Q: What is the target, and where does the binder sit?

A: It is heme oxygenase from Roseivivax, possibly just one domain, from an enzyme family that breaks down heme. A 67-residue minibinder occupies a largely helical site, where hydrophobic side chains and glycines lie among charged residues. All structures and binding changes here are computational predictions rather than observations.

Q: The target sequence is: MIHQRIATPAGGASRARLREATQDAHRSVEECFAPFMAAPAPHLDRFMAAQLTALVALRAHGGPGVVSEDAALLDALIDDLSADLAGRVLPGLPQGRPLLPEAVSYLTLGSRLGTEVIKRRLTEARLAVPRAFAARPPSLAWQAFRTRIDGLEGDEVALSALIEDARRGFELFRAAAGLHGFGTAEMAT

The starting binder is: MKLSEEEIAEKIDKIIREFSSFFLFDGFDKLEDLASNPENKKILLKLVSKADESDREIFDSFLEALE

Each step modifies the template, the best design so far. What happens with serine in place of the binder's Asp29, threonine in place of Ala65 and arginine in place of Leu66?

A: Asp29 forms salt bridges with the target's Arg15 and Arg146 and hydrogen-bonds to Trp142. Ala65 rests on target Pro137, and Leu66 grazes Ser139 and Gln143. Predicted affinity is lower, and no reliable pose emerges. Removing an acid near arginines may hurt, but the substitutions cannot be separated.

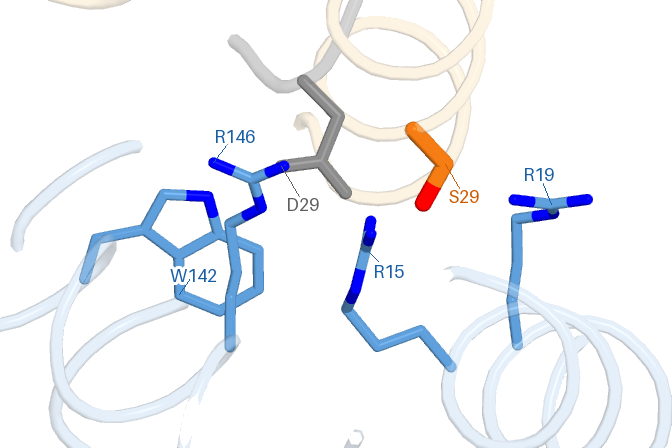
Serine in place of Asp29 near target Arg15, Arg19, Trp142 and Arg146, with the old side chain gray, the new orange and target residues blue. Dashes in these pictures mark polar contacts in a single prediction; the text follows the consensus of the predictions, so the two can differ.

Q: What about methionine in place of Leu66, alone?

A: The leucine only skims the target's Ser139 and Gln143. The modelled interaction gets stronger, so this becomes the template. Methionine itself just brushes Ser139, but binder Phe23 gains a backbone hydrogen bond to target Glu30, and binder Ile58 meets target Val117. The benefit may be indirect.

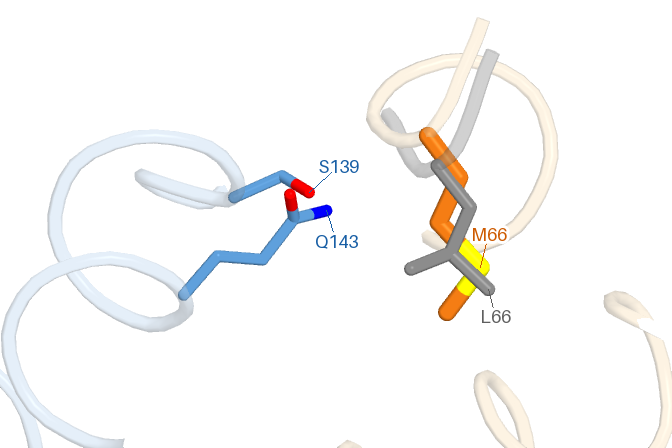
Methionine in place of Leu66, with target Ser139 and Gln143.

Q: And tyrosine in place of Leu24?

A: This loop leucine lies against the target's Val117. Predicted affinity is much lower, with no dependable placement of the binder. A large ring may not fit there.

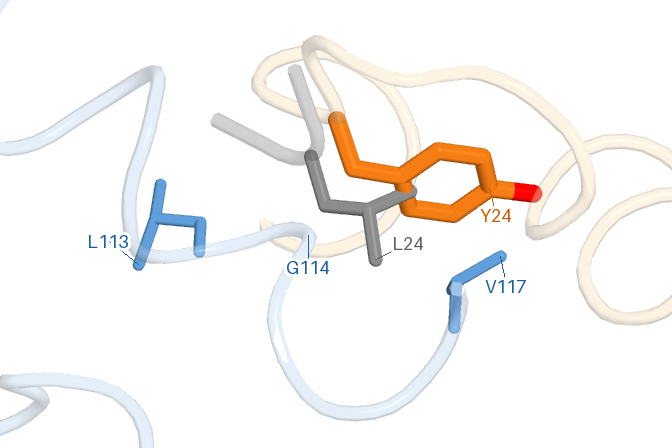
Tyrosine in place of Leu24, with target Leu113, Gly114 and Val117.

Q: How does the binder fare with aspartate in place of both Glu32 and Ser36?

A: Glu32 hydrogen-bonds to the target's Gln143 and pairs with Arg146, while Ser36 has no lasting partner. The modelled interaction gets weaker. Asp32 keeps the salt bridge and Asp36 adds one to target Arg15, but the Gln143 bond goes, as does binder Phe23's contact with target Leu107. The extra charge pair apparently cannot offset such losses.

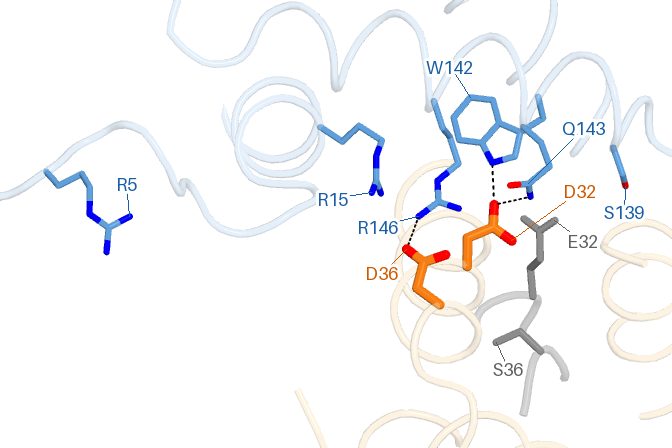
Aspartate in place of Glu32 and Ser36, with target residues including Arg15, Gln143 and Arg146.

Q: What comes of tyrosine in place of Phe23 and lysine in place of Ser54?

A: Phe23 nestles among the target's His26, Val29, Leu107, Gly110, Ser111, Phe170 and Phe173, and Ser54 touches Arg120. The pair gives much lower predicted affinity and no trustworthy pose. A hydroxyl in a mostly nonpolar pocket could be responsible, as could a positive charge beside arginine.

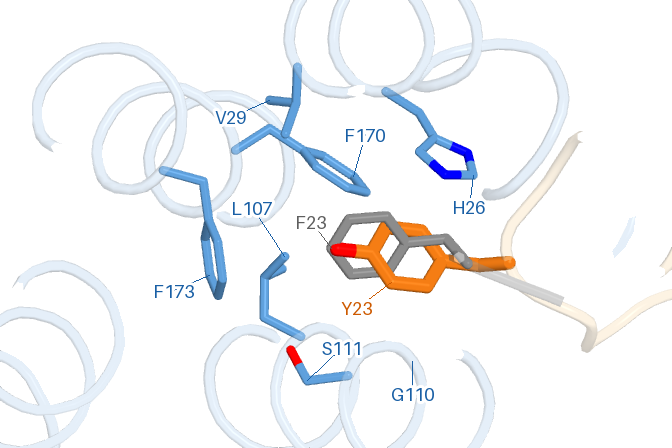
Tyrosine in place of Phe23, with target residues including His26, Leu107, Phe170 and Phe173.

Q: Suppose we put serine in place of Phe19?

A: Phe19, in the binder's first helix, leans on the target's Arg120 and bonds to it through the backbone. The modelled interaction gets far weaker, and the pose is uncertain. Serine could still make a backbone bond, so the missing ring probably matters, for contact or for supporting the adjoining loop.

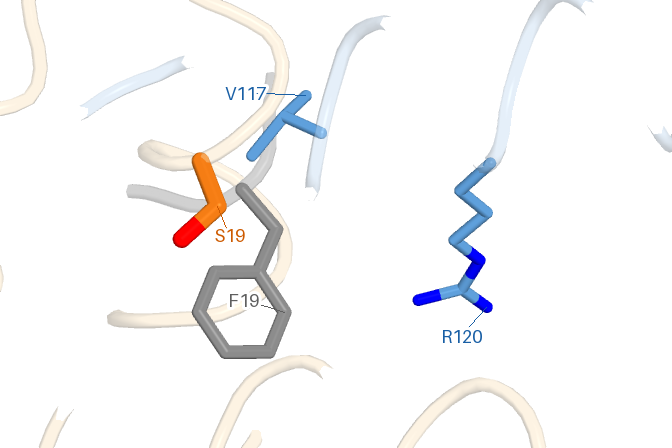
Serine in place of Phe19, with target Val117 and Arg120.

Q: And alanine in place of Phe22?

A: The ring touches the target's Glu30, Phe33, Phe47 and Ile118, and the backbone bonds to Glu30. Predicted affinity is lower, without a convincing pose. Alanine probably gives up that packing and offers nothing in exchange.

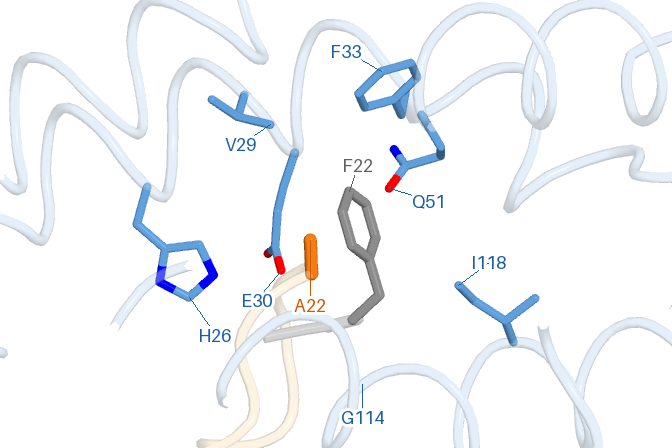
Alanine in place of Phe22, laid onto the earlier design's pose, with target residues including Glu30, Phe33 and Ile118.

Q: What does aspartate in place of Leu24 do?

A: The template's leucine still sits against target Val117. With aspartate the modelled interaction gets much weaker, and the binder finds no clear position. Burying a charge against a hydrophobic surface is probably costly.

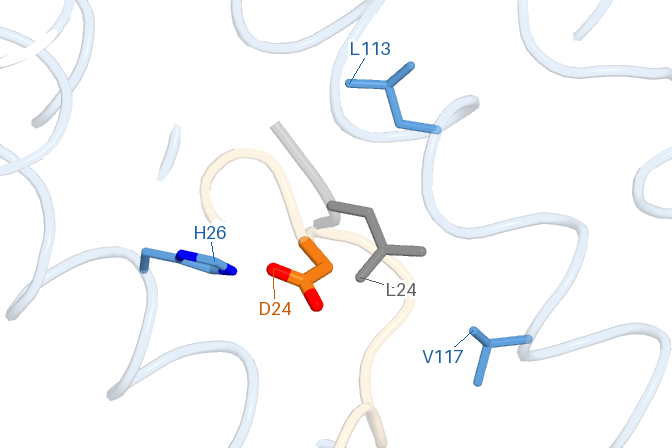
Aspartate in place of Leu24, with target His26, Leu113 and Val117.

Q: How about methionine in place of Glu18, tryptophan in place of Phe22 and serine in place of Phe23?

A: Glu18 grazes the target's Val117, Phe22 lies by Phe33 and Phe47, and Phe23 fills the pocket beside Phe170 and Phe173. Predicted affinity is far lower, and no pose is credible. Emptying that pocket is a plausible cause, though the other substitutions may contribute.

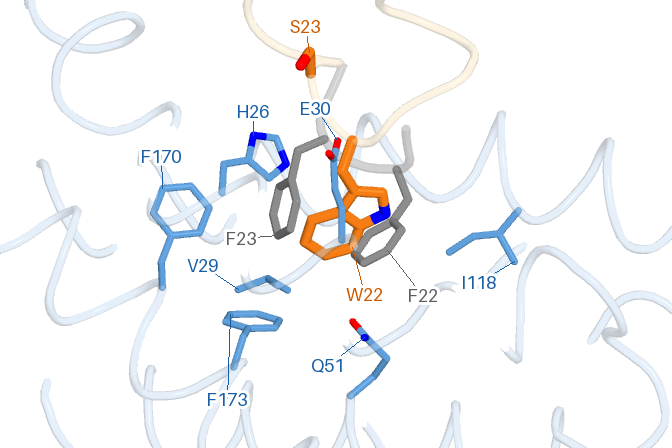
Tryptophan in place of Phe22 and serine in place of Phe23, with target residues including Glu30, Ile118, Phe170 and Phe173.

Q: What happens with tyrosine in place of Phe25?

A: Phe25, in the binder's second helix, touches the target's Tyr106, Gly110, Trp142 and Phe170. The modelled interaction gets much stronger, and the substitution joins the template. Tyrosine keeps those contacts, reaches target Arg19 and hydrogen-bonds to the backbone of Tyr106. Its hydroxyl seems to find a partner at no cost to the ring's packing.

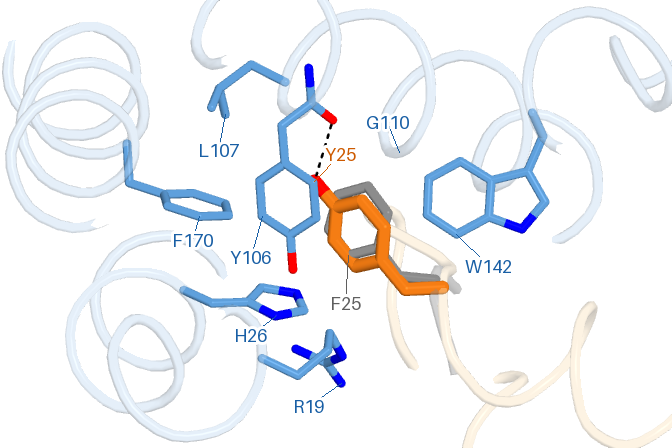
Tyrosine in place of Phe25, with target residues including Arg19, Tyr106, Trp142 and Phe170.

Q: And leucine in place of Glu57, with valine in place of Ile58?

A: Glu57 has no regular partner, while Ile58 lies across the target's Glu116, Val117 and Arg120. Together they leave predicted affinity much lower. Leu57 stays out of contact, Val58 no longer reaches Glu116, and binder Phe19 loses its bond to Arg120. Looser packing may contribute, but these small shifts hardly explain so large a drop.

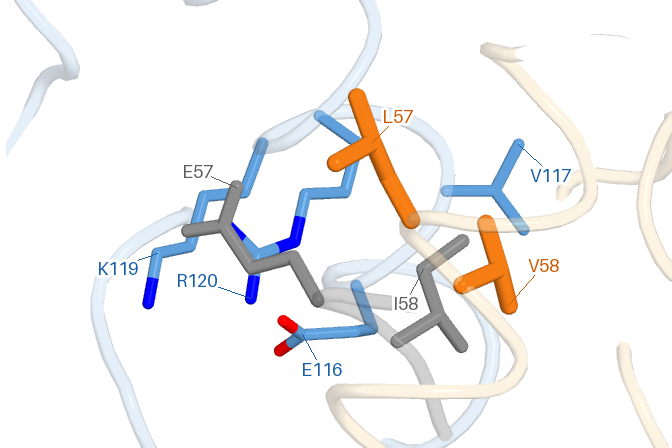
Valine in place of Ile58 and leucine in place of Glu57, with target Glu116, Val117, Lys119 and Arg120.

Q: What of glutamine in place of Phe22, proline in place of Leu24 and glycine in place of Ser61?

A: In this template, Phe22 touches the target's Glu30, Phe33, Met37, Phe47 and Ile118. Leu24 meets target Leu113 and bonds backbone to backbone with Gly110, while Ser61 hydrogen-bonds to Glu116. Predicted affinity is higher, and all three are carried forward.

Gln22 trades ring packing for a hydrogen bond to target Gln51, which alanine could not make. Pro24 loses the Gly110 bond but fits against Leu113, Gly114 and Val117, and Gly61 makes only faint contact. Compact, nonpolar proline may also stiffen the loop, though no substitution can be credited individually.

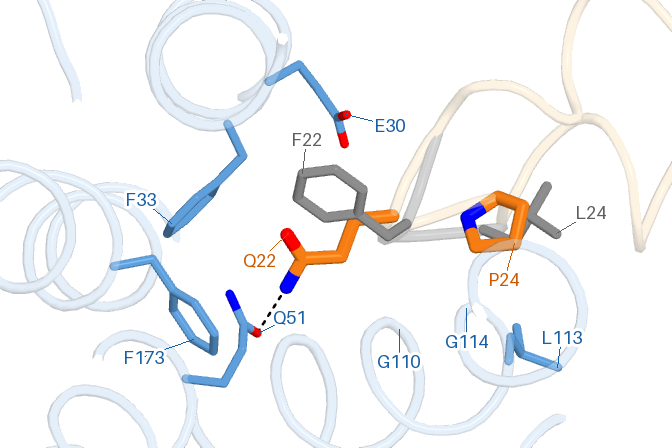
Glutamine in place of Phe22 and proline in place of Leu24, with target residues including Glu30, Gln51, Leu113 and Gly114.

Q: What follows from aspartate in place of Ser54, lysine in place of Phe62 and tyrosine in place of Ala65?

A: Ser54 hydrogen-bonds to the target's Glu124, Phe62 covers Glu116 and Pro137, and Ala65 touches Pro137 and bonds to Ser139 through its backbone. The modelled interaction gets far weaker. Tyr65 bonds to target Arg136, but Asp54 loses contact and Lys62 sits near the like-charged Arg120. Repulsion and lost packing probably outweigh the new bond.

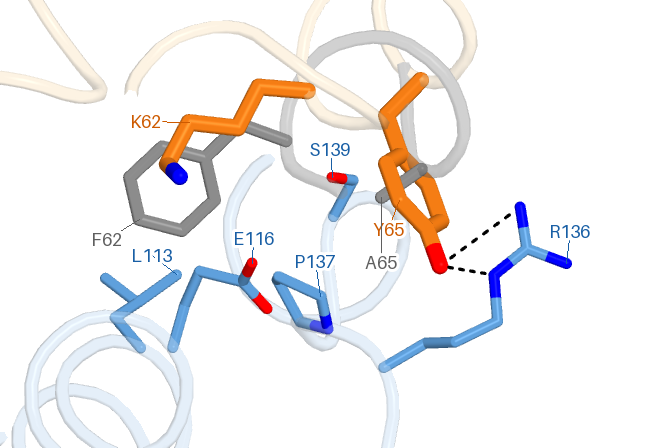
Tyrosine in place of Ala65 and lysine in place of Phe62, with target residues including Glu116, Arg136 and Pro137.

Q: And tyrosine in place of Phe28?

A: Phe28 sits against the target's Leu113, Ser139 and Trp142. Predicted affinity is much lower. Tyrosine keeps Leu113 but swaps the others for Pro137, and binder Asp29 also loses hold of Trp142. Unlike at position 25, the hydroxyl finds no hydrogen bond to the target and seems to displace the ring.

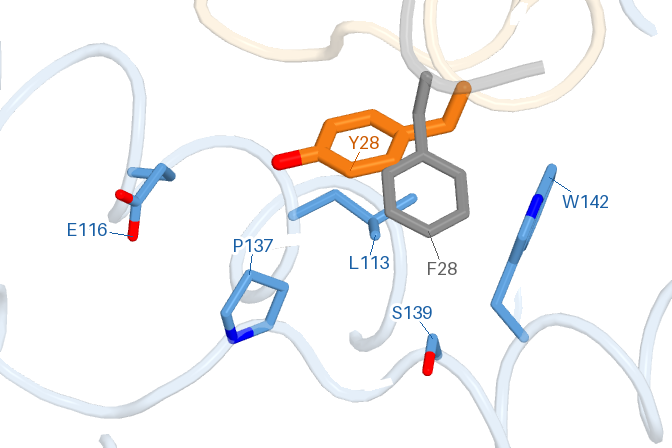
Tyrosine in place of Phe28, with target residues including Leu113, Pro137 and Trp142.

Q: How do glutamate in place of Asp26 and serine in place of Ala65 fare?

A: Asp26 pairs with the target's Arg19, and Ala65 has its Pro137 contact and backbone bond to Ser139. The modelled interaction gets stronger, so both enter the template. Glu26 keeps the salt bridge, while Ser65 stays on Pro137 and bonds to Ser139 through its side chain. Either the longer acid or the small hydroxyl may improve the fit.

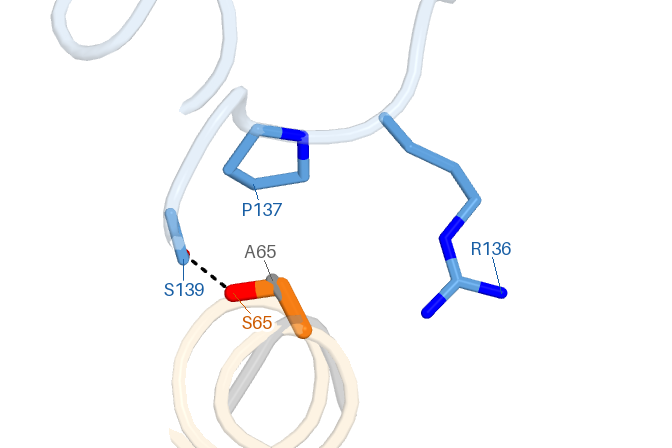
Serine in place of Ala65, with target Arg136, Pro137 and Ser139.

Q: What about lysine in place of Glu64?

A: Glu64 is only in glancing contact with the target's Arg136, yet reversing its charge makes predicted affinity far lower. Lysine has no stable partner, and binder Phe28 and Asp29 lose packing and a hydrogen bond, respectively, with target Trp142. Longer-range repulsion from the target's arginines may shift the binder.

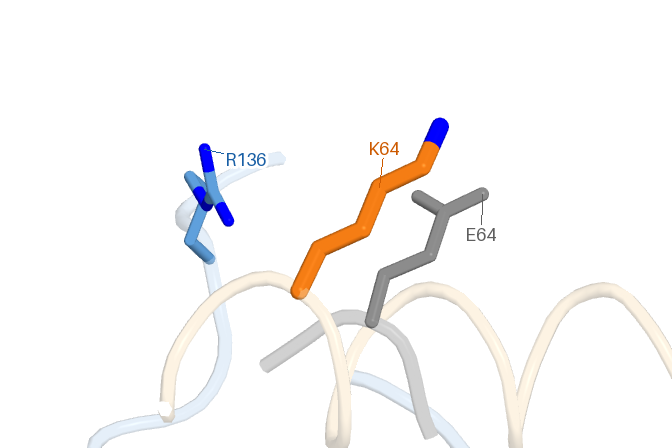
Lysine in place of Glu64, with target Arg136.

Q: And isoleucine in place of Tyr25?

A: Tyr25 bonds to the backbone of target Tyr106 and touches Gly110, Trp142 and Phe170. The modelled interaction gets weaker. Isoleucine retains some packing but loses both the hydrogen bond and Phe170, suggesting that reach and a hydroxyl both count here.

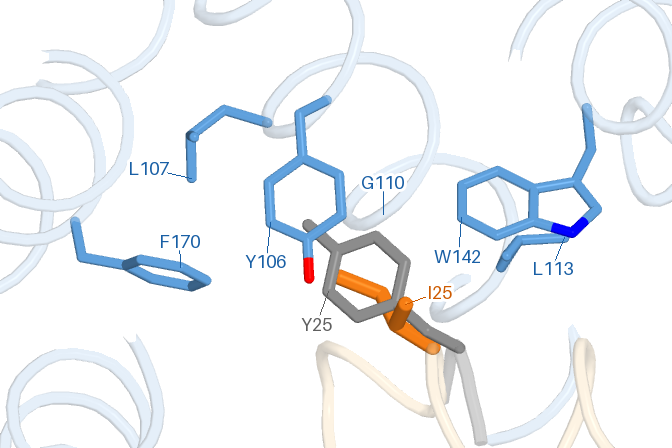
Isoleucine in place of Tyr25, with target residues including Tyr106, Trp142 and Phe170.

Q: Which design is best overall?

A: The template carrying Gln22, Pro24, Tyr25, Glu26, Gly61, Ser65 and Met66. Its predicted affinity is far higher than the starting binder's, and its interface is modelled with confidence.

Its sequence is: MKLSEEEIAEKIDKIIREFSSQFPYEGFDKLEDLASNPENKKILLKLVSKADESDREIFDGFLESME

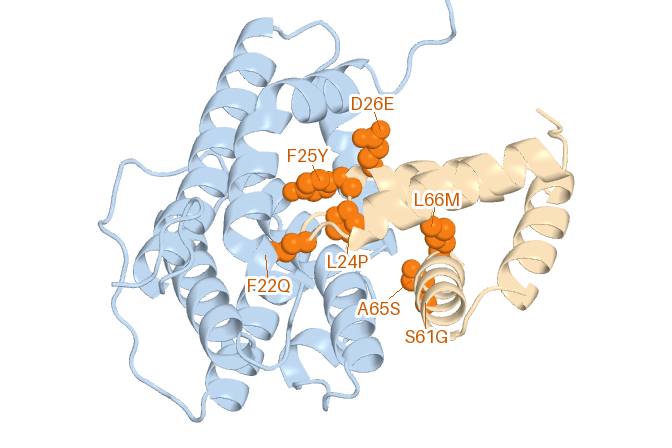
The final complex, with the target pale blue, the binder pale orange and side chains that differ from the start as orange spheres.

Q: What does this target want from a binder?

A: The predictions favor an aromatic core: binder Phe23 in the pocket by target Phe170 and Phe173, Tyr25 bonding to the backbone of target Tyr106, and Phe28 against target Leu113 and Trp142. Binder Phe19, Ile58 and Phe62 add hydrophobic packing around target Leu113, Val117 and Pro137. Position 24 suits a modest nonpolar residue, leucine or proline, and position 22 accepts phenylalanine or, with accompanying substitutions, glutamine.

Around that core, the predictions favor acids at binder positions 26, 29, 32, 55 and 64, facing the target's arginines, and small residues at 54 and 65. They disfavor added positive charge near those arginines, bulk or charge at 24, stripping 19 or 22 down to a tiny side chain, and hydroxyls on core rings where no hydrogen-bond partner awaits.